# Side-chain recognition between a nanobody and a DUF1617 family protein

The target, a DUF1617 family protein or one domain of it: MKKQLKNSEMVVMVQNLRPLLQLRNKIGYIAARNFRMLSTALTEYEAFKHDLINKYGEPDKDESGNETGTISIKVGSPNFKAFCDELAPFNEMEHEVELMTAKYEDTIGCLSGEEILLLDWMLED

The starting binder, a nanobody (VHH): QLQLVESGGGLVQAGGSMRLSCAASRNIADFIVGWHRQAPGKQRELVAKIAGDRTTYADSVKGRFTISRDNTKNTVYLQMNSLKVEDTAVYYCAALEFGSTKSYWGQGTQVTVSS

Backbone model:
């Protein structure tokens, strides 16, 4: 099934697929294939986002004030706004992505109700 | 969490070669991984980046440096050829998971190029 998807939509879809990648059944296979297709389509967007995080990010610190080895952008900060403003035009860019679907009945005993709702875009009757 | 450890730095004569390694504590196949460097008195700069099969290089290193990834070893490499004195810096590995906004950084490895 071919879909036109925004980068912002594909980011959420990838995040929701990640827990399914460990499944050793038909659903796990479909999840892994869709994950690969979405990740390939997101490659340039994620690479650009990486540059912005390194441009606008600050070292994270633990409770003792020591750096943790990570850099992130504090939500609500001026740098977060700048990051969002630079990323925003790319969030809306669309790509045609070919995705594999599963039947709702194949999820019984395999996915939780919450997972079924989050993955409705790949499920069919 | 993800930990990154750089290795392979040291002293090398101009014109020489060196390979840096960035070992990750877990699978990084779905990470954007880059090498950055910071020379004394200068700002940190991107040197090379790998995202999926796509690689990107700073103009100052194009044709001399090659970034590559071995997902079976959770390691990203930077092959540095035709080294110049101006390549002297601390080299850092940085990684971002797809869909994330948190970048992980190593502690760095010193590369010194003597004339």
């Amino acid at each position: 099934m071919k879909k036109q998807l925004k980068n912002s939509e594909m980011v959420v879809m990838v995040q929701n697929l990640r827990p399914l990648l460990q499944l050793r059944n038909k659903i796990g296979y479909i999840a892994a294939r869709n994950f690969r297709m979405l990740s390939t389509a997101l490659t340039e967007y994620e690479a650009f986002k990486h540059d912005l995080i390194n441009k606008y990010g600050e070292p994270d610190k633990d409770e003792s004030g020591n750096e943790t080895g990570t850099i992130s952008i504090k939500v609500g900060s001026p740098n977060f706004k700048a990051f969002c403003d630079e990323l925003a035009p790319f969030n809306e860019m669309e790509h045609e992505v070919e995705l594999m679907t599963a039947k709702y009945e194949d999820t019984i005993g395999c996915l939780s109700g919450e997972e079924i709702l989050l993955l409705d875009w790949m499920l069919e009757d | 969490q993800l930990q990154l450890v750089e290795s392979g730095g040291g002293l090398v004569q101009a014109g020489g070669s060196m390979r840096l390694s960035c070992a990750a504590s877990r699978n990084i196949a779905d990470f954007i991984v880059g090498w950055h460097r910071q020379a004394p008195g200068k700002q940190r700069e991107l040197v090379a980046k790998i995202a999926g099969d796509r690689t990107t290089y700073a103009d100052s290193v194009k044709g001399r440096f090659t970034i590559s990834r071995d997902n079976t070893k959770n390691t990203v490499y930077l092959q540095m050829n035709s080294l110049k004195v101006e390549d002297t810096a601390v080299y850092y590995c940085a990684a971002l998971e797809f869909g994330s906004t948190k970048s992980y950084w190593g502690q760095g490895t010193q590369v010194t190029v003597s004339s």

The site is largely helical. Target residues E46, A47, K49, H50 and I53 lie at its center, with R18 and F35 toward one end and a short strand, T70 to S72, toward the other. The binder's CDR3 spans the site, resting F98 and L96 on the helical surface and pairing its backbone with the strand. CDR1 and CDR2 add salt bridges to target R18, E44 and D51.

Residues are numbered sequentially along each chain, not by an antibody scheme. All structures and outcomes here are computed predictions, untested by experiment.

## S103->I

The substitution S103->I in CDR3 ranks better than the starting design. The serine side chain hydrogen-bonds to target N54. Isoleucine gives up that bond and lies against target H50, I53 and I71, while the backbone bond to I71 persists. Covering this partly nonpolar patch between helix and strand appears to be worth more than the polar contact. The variant becomes the running best.

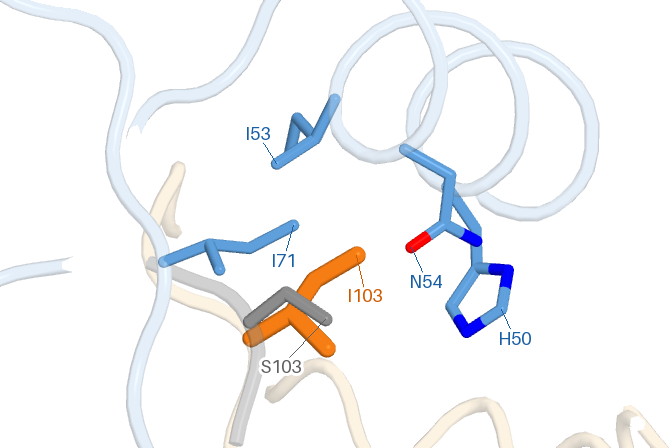
S103->I beside target H50, I53, N54 and I71, with the old side chain gray, the new one orange and target residues blue. Dashes in these pictures mark polar contacts in a single prediction; the text goes by what most predictions agree on, which may be fewer bonds.

## S100->W

With S100->W, also in CDR3, the model predicts a loss. Both residues reach target K49 through a backbone hydrogen bond, so the large indole earns no contact of its own. Binder T101 gains contact with target I53, but binder F98 loses its backbone bond to target R18, suggesting that the bulk disturbs the loop. Serine stays.

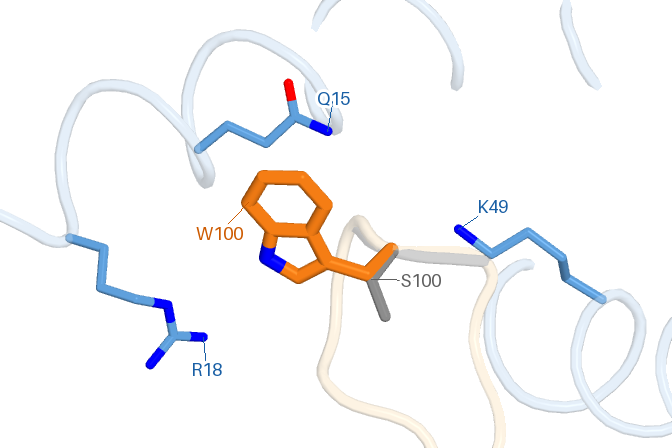
S100->W with target Q15, R18 and K49.

## G34->L and L96->F

Combining G34->L in CDR1 with L96->F in CDR3 ranks far worse. In the running best, binder G34 only grazes target H50, while L96 fits against target K49, H50 and I53. The variant cannot be placed reliably on the target and is dropped. Enlarging two residues that face the same histidine may crowd the interface, although either substitution could be responsible.

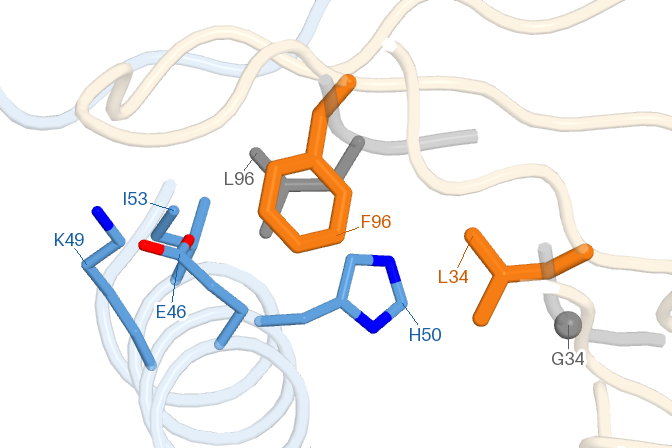
G34->L and L96->F with target E46, K49, H50 and I53.

## L96->Y and K102->E

A variant carrying L96->Y and K102->E in CDR3 is less likely to bind, by the model. Tyrosine hydrogen-bonds to target E46 and keeps contact with H50 and I53, but loses target K49. Glutamate touches target T70 and S72 and brings its negative charge close to target D60.

Elsewhere, binder T101 gains hydrogen bonds to target I73, and binder F98 loses its bond to target R18. Charge repulsion or the larger ring may outweigh the added bonds. Neither substitution is kept.

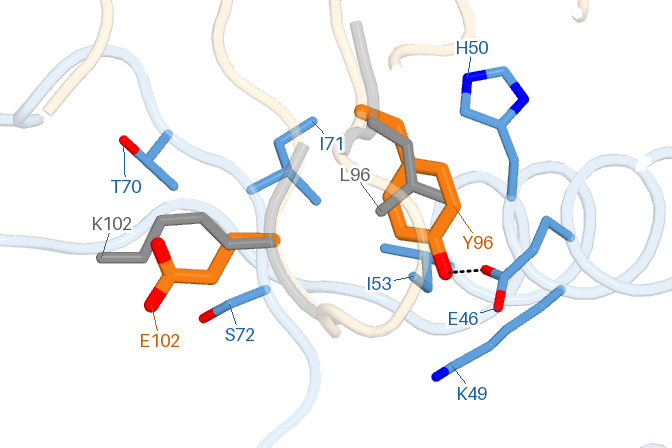
L96->Y and K102->E with target E46, K49, H50, I53 and the strand from T70 to S72.

## K49->N and Y104->F

Together, K49->N in the binder's CDR2 and Y104->F in CDR3 bring a large predicted gain. The lysine forms a salt bridge with target D51, bonds to the backbone of target A47 and leans on A47 and H50, whereas asparagine merely brushes A47. At binder position 104, either ring rests on target T70.

Neighboring contacts shift as well. Binder I32 and A51 engage target T43, and binder D30 settles against target R18, while I32 leaves target H50 and CDR3 loses some contact with R18. A shorter residue at binder position 49 may let CDR1 and CDR2 seat differently, but the pair does not isolate that effect. Both substitutions enter the running best.

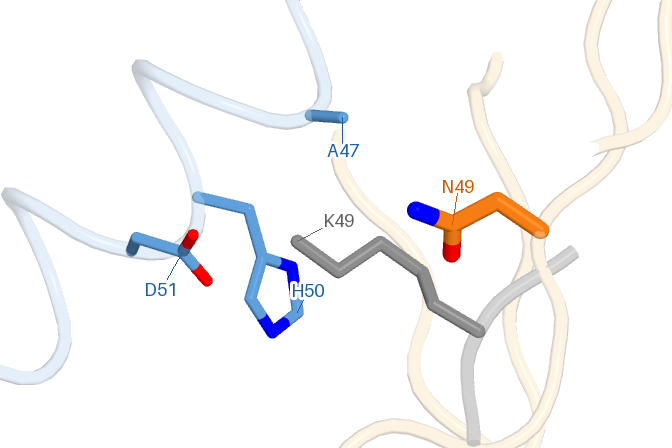
Binder K49->N with target A47, H50 and D51.

## G99->F and F104->Y

The CDR3 pair G99->F and F104->Y is computed to be strongly unfavorable, and it is not retained. No dependable bound arrangement emerges. Binder G99 lies just within reach of target V11, Q15, E46 and K49, where a phenyl ring may find no room. Since tyrosine at 104 is accommodated in earlier designs, suspicion falls mainly on the loss of glycine.

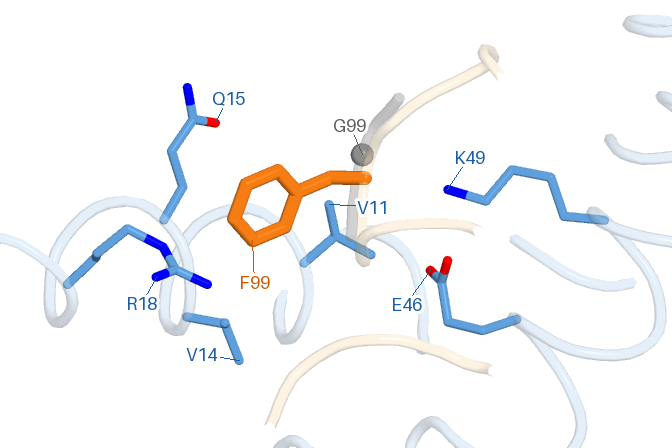
G99->F among target V11, V14, Q15, R18, E46 and K49.

## S100->G and F104->Y

Pairing S100->G with F104->Y gives a variant that ranks better. The substituted positions keep their contacts, a backbone bond to target K49 and a ring against target T70. The differences lie nearby: binder G99 gains a backbone bond to target E46, and binder T101 leaves target I53 to pair its backbone with target I73.

Glycine allows backbone angles that other residues resist, which may help the loop meet both helix and strand, though the restored tyrosine could also contribute. Both substitutions are carried forward.

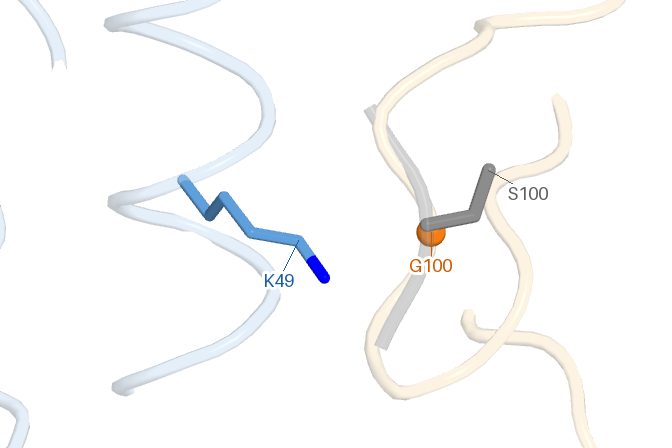
S100->G next to target K49.

## L96->Y

On its own, L96->Y ranks far worse than the running best. Tyrosine preserves the leucine's contacts with target K49, H50 and I53 and adds a hydrogen bond to target E46, and other CDR3 residues gain contacts too. However, binder I32 and A51 lose interactions with target T43, and binder D30 no longer lies against target R18. The larger ring seems to improve local contact at the expense of how the other loops sit. Leucine remains.

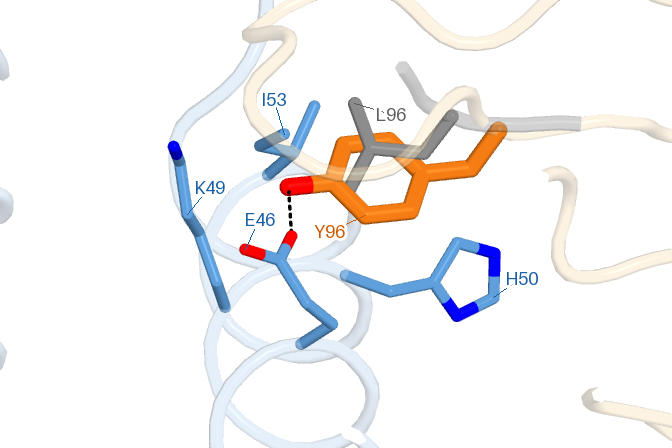
L96->Y with target E46, K49, H50 and I53.

## N49->L

A large predicted loss follows from N49->L in CDR2. The asparagine has only glancing contact with target A47, yet with leucine the model finds no convincing complex. So slight a contact does not explain the result. The two side chains are similar in size, so polarity or shape may matter, perhaps within the nanobody itself. Asparagine is retained.

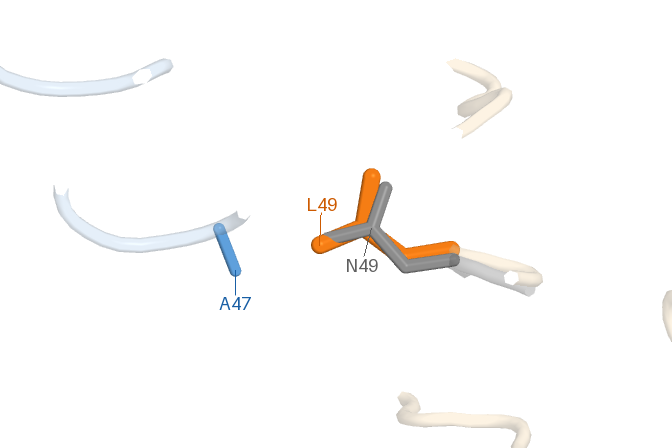
N49->L near target A47.

## G99->F and K102->D

With G99->F and K102->D, the nanobody is much less likely to bind, by the model. In the running best, the G99 backbone bonds to target E46 and K102 lies along target T70; the variant's own contacts are too uncertain to read. Phenylalanine may again crowd the helical surface, and aspartate may be repelled by target D60. Both are set aside.

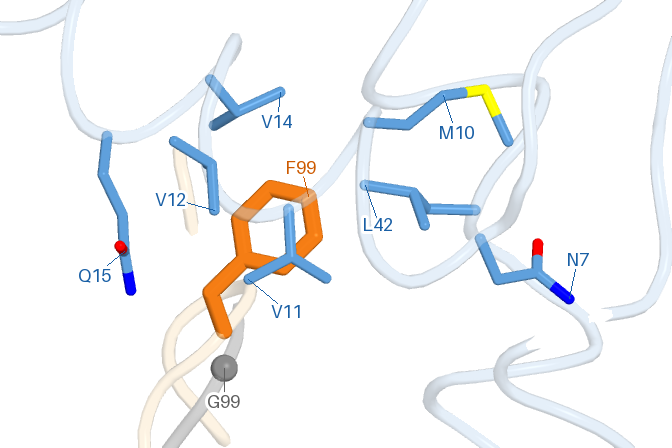
G99->F, with the variant laid onto the earlier design's pose, among target N7, M10, V11, V12, V14, Q15 and L42.

## F98->K

The CDR3 substitution F98->K is computed to be highly unfavorable. Phenylalanine sits among target V14, S39 and E46, and the lysine variant has no trustworthy placement. Although a nearby glutamate might seem to invite a positive charge, this spot probably needs the broad nonpolar face of a ring, and partly burying a charge is costly. The running best keeps F98.

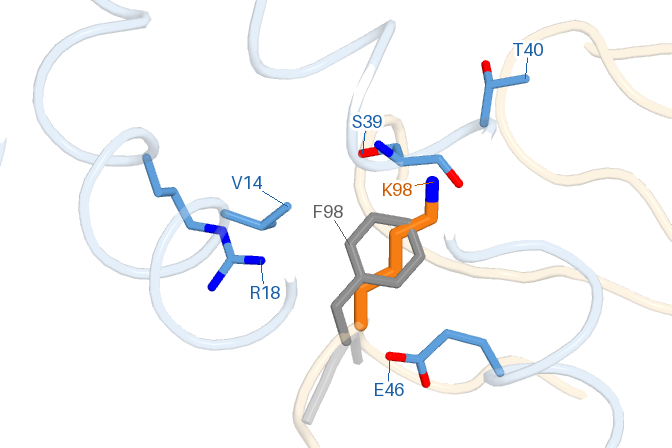
F98->K with target V14, R18, S39, T40 and E46.

## K102->E

Taken alone, K102->E ranks worse. Glutamate maintains the lysine's contact with target T70 and extends to S72, but it places a carboxylate near target D60. Repulsion between like charges is the simplest reading, and it agrees with both earlier variants that have an acid here. Lysine stays.

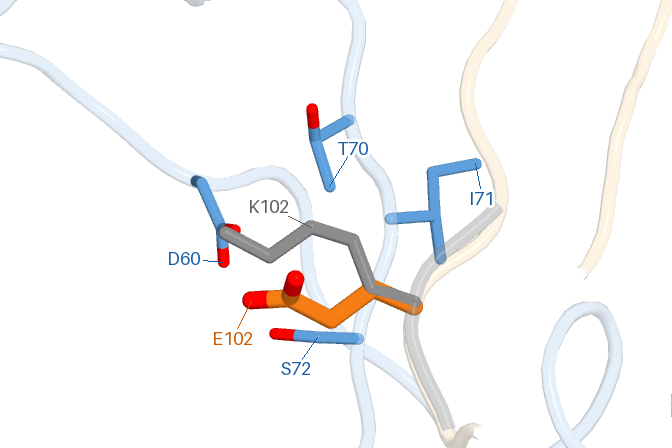
K102->E with target D60, T70, I71 and S72.

## Y104->S

For Y104->S, the prediction is a loss. The tyrosine ring covers target T70, whereas serine scarcely reaches G69 and T70. Binder T101 also loses its close fit against target I73. An aromatic side chain at 104 therefore appears to steady CDR3 along the target strand, and tyrosine is kept.

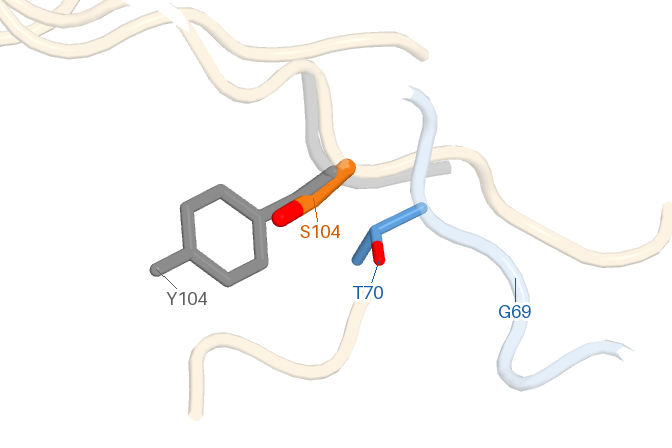
Y104->S beside target G69 and T70.

## I103->W

The I103->W variant ranks far worse and is dropped. Isoleucine nestles against target H50 and I53 while its backbone pairs with target I71. With tryptophan, the model cannot settle on a bound structure. Set beside the serine of the starting design, this suggests a space that rewards nonpolar contact but cannot hold an indole.

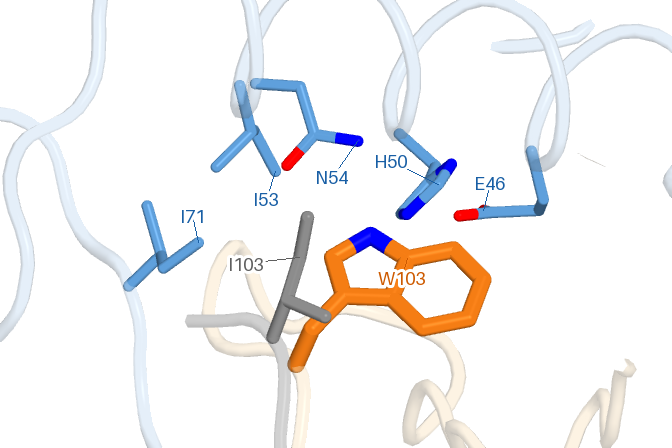
I103->W with target E46, H50, I53, N54 and I71.

## R26->K and L96->W

Introducing R26->K in CDR1 along with L96->W produces a large predicted loss, with no credible geometry for the complex. Binder R26 lies near the like-charged target R18, and lysine keeps that charge. Tryptophan is the more drastic change, adding bulk where leucine meets target K49, H50 and I53. Crowding would fit the other aromatic variants at 96, though the two effects are not separated here. Neither substitution is adopted.

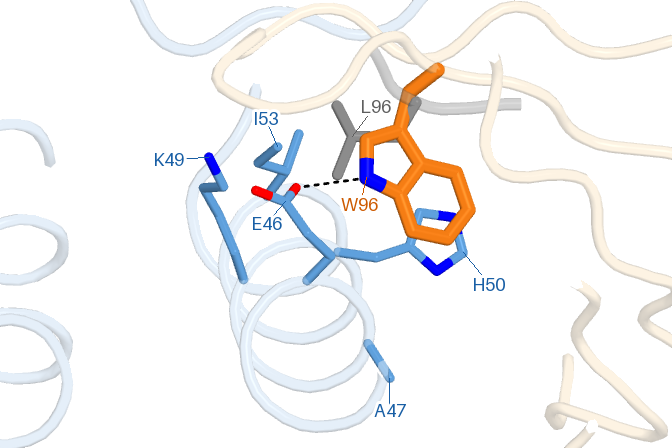
L96->W with target E46, A47, K49, H50 and I53.

## G100->S and K102->E

The combination of G100->S and K102->E is computed to be strongly unfavorable, leaving the running best unchanged. Serine keeps the backbone bond to target K49. Glutamate hydrogen-bonds to target T70 but again approaches target D60. Binder T101 and framework residue W105 lose close contact with target I73 and H50, respectively. Because K102->E alone costs less, the comparison suggests that glycine at 100 is useful in its own right.

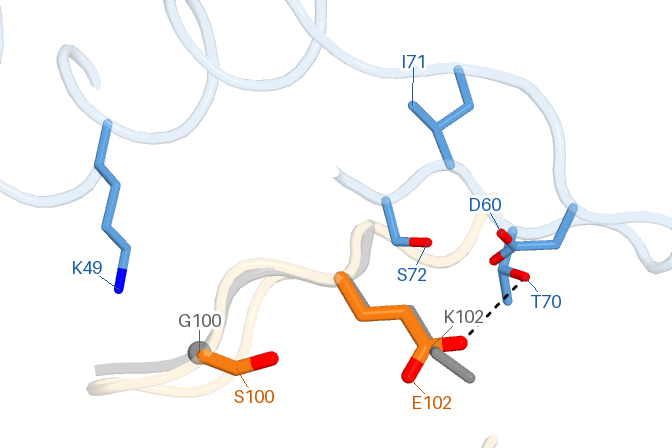
G100->S and K102->E with target K49, D60, T70, I71 and S72.

## The final design: K49->N, S100->G and S103->I

The best design of the series: QLQLVESGGGLVQAGGSMRLSCAASRNIADFIVGWHRQAPGKQRELVANIAGDRTTYADSVKGRFTISRDNTKNTVYLQMNSLKVEDTAVYYCAALEFGGTKIYWGQGTQVTVSS

It carries K49->N, S100->G and S103->I, with position 104 back at its original tyrosine. It ranks far better than the start, and its interface is predicted with confidence.

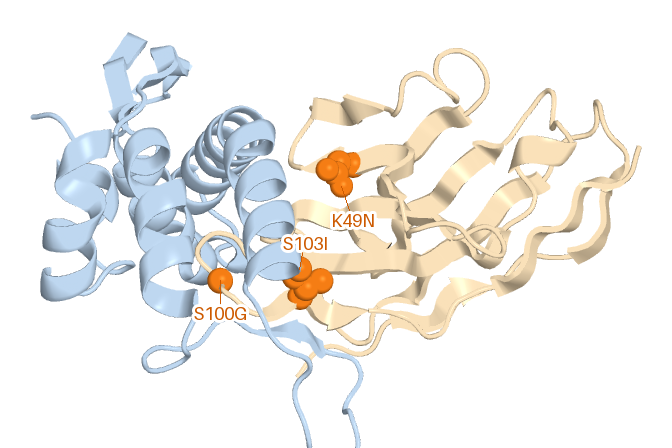
The final complex, with the target pale blue, the binder pale orange and side chains that differ from the start as orange spheres.

## What this target wants from a binder

The predictions favor a CDR3 that lies across the helical surface and pairs its backbone with the adjoining strand region, where binder T101, I103 and framework W105 meet target I73, I71 and G69. Medium-sized aliphatic side chains at binder 96 and 103 suit the patch around target H50 and I53. Aromatic rings are preferred at 98 and 104, glycines at 99 and 100, and lysine over an acid at 102.

Outside CDR3, the best-ranked designs have a small polar asparagine at binder 49, with I32 and A51 against target T43. Modelled salt bridges complete the interface, joining binder D30 and E97 to target R18, binder D53 to target R36, and binder R54 to target E44, although no variant tests them directly.

The predictions argue against aromatic bulk at binder 96, 99, 100 or 103, leucine at 49, lysine at 98, serine at 104 and negative charge near target D60. On this surface, an extra hydrogen bond appears to count for less than side chains sized so that all three loops can sit on the target together.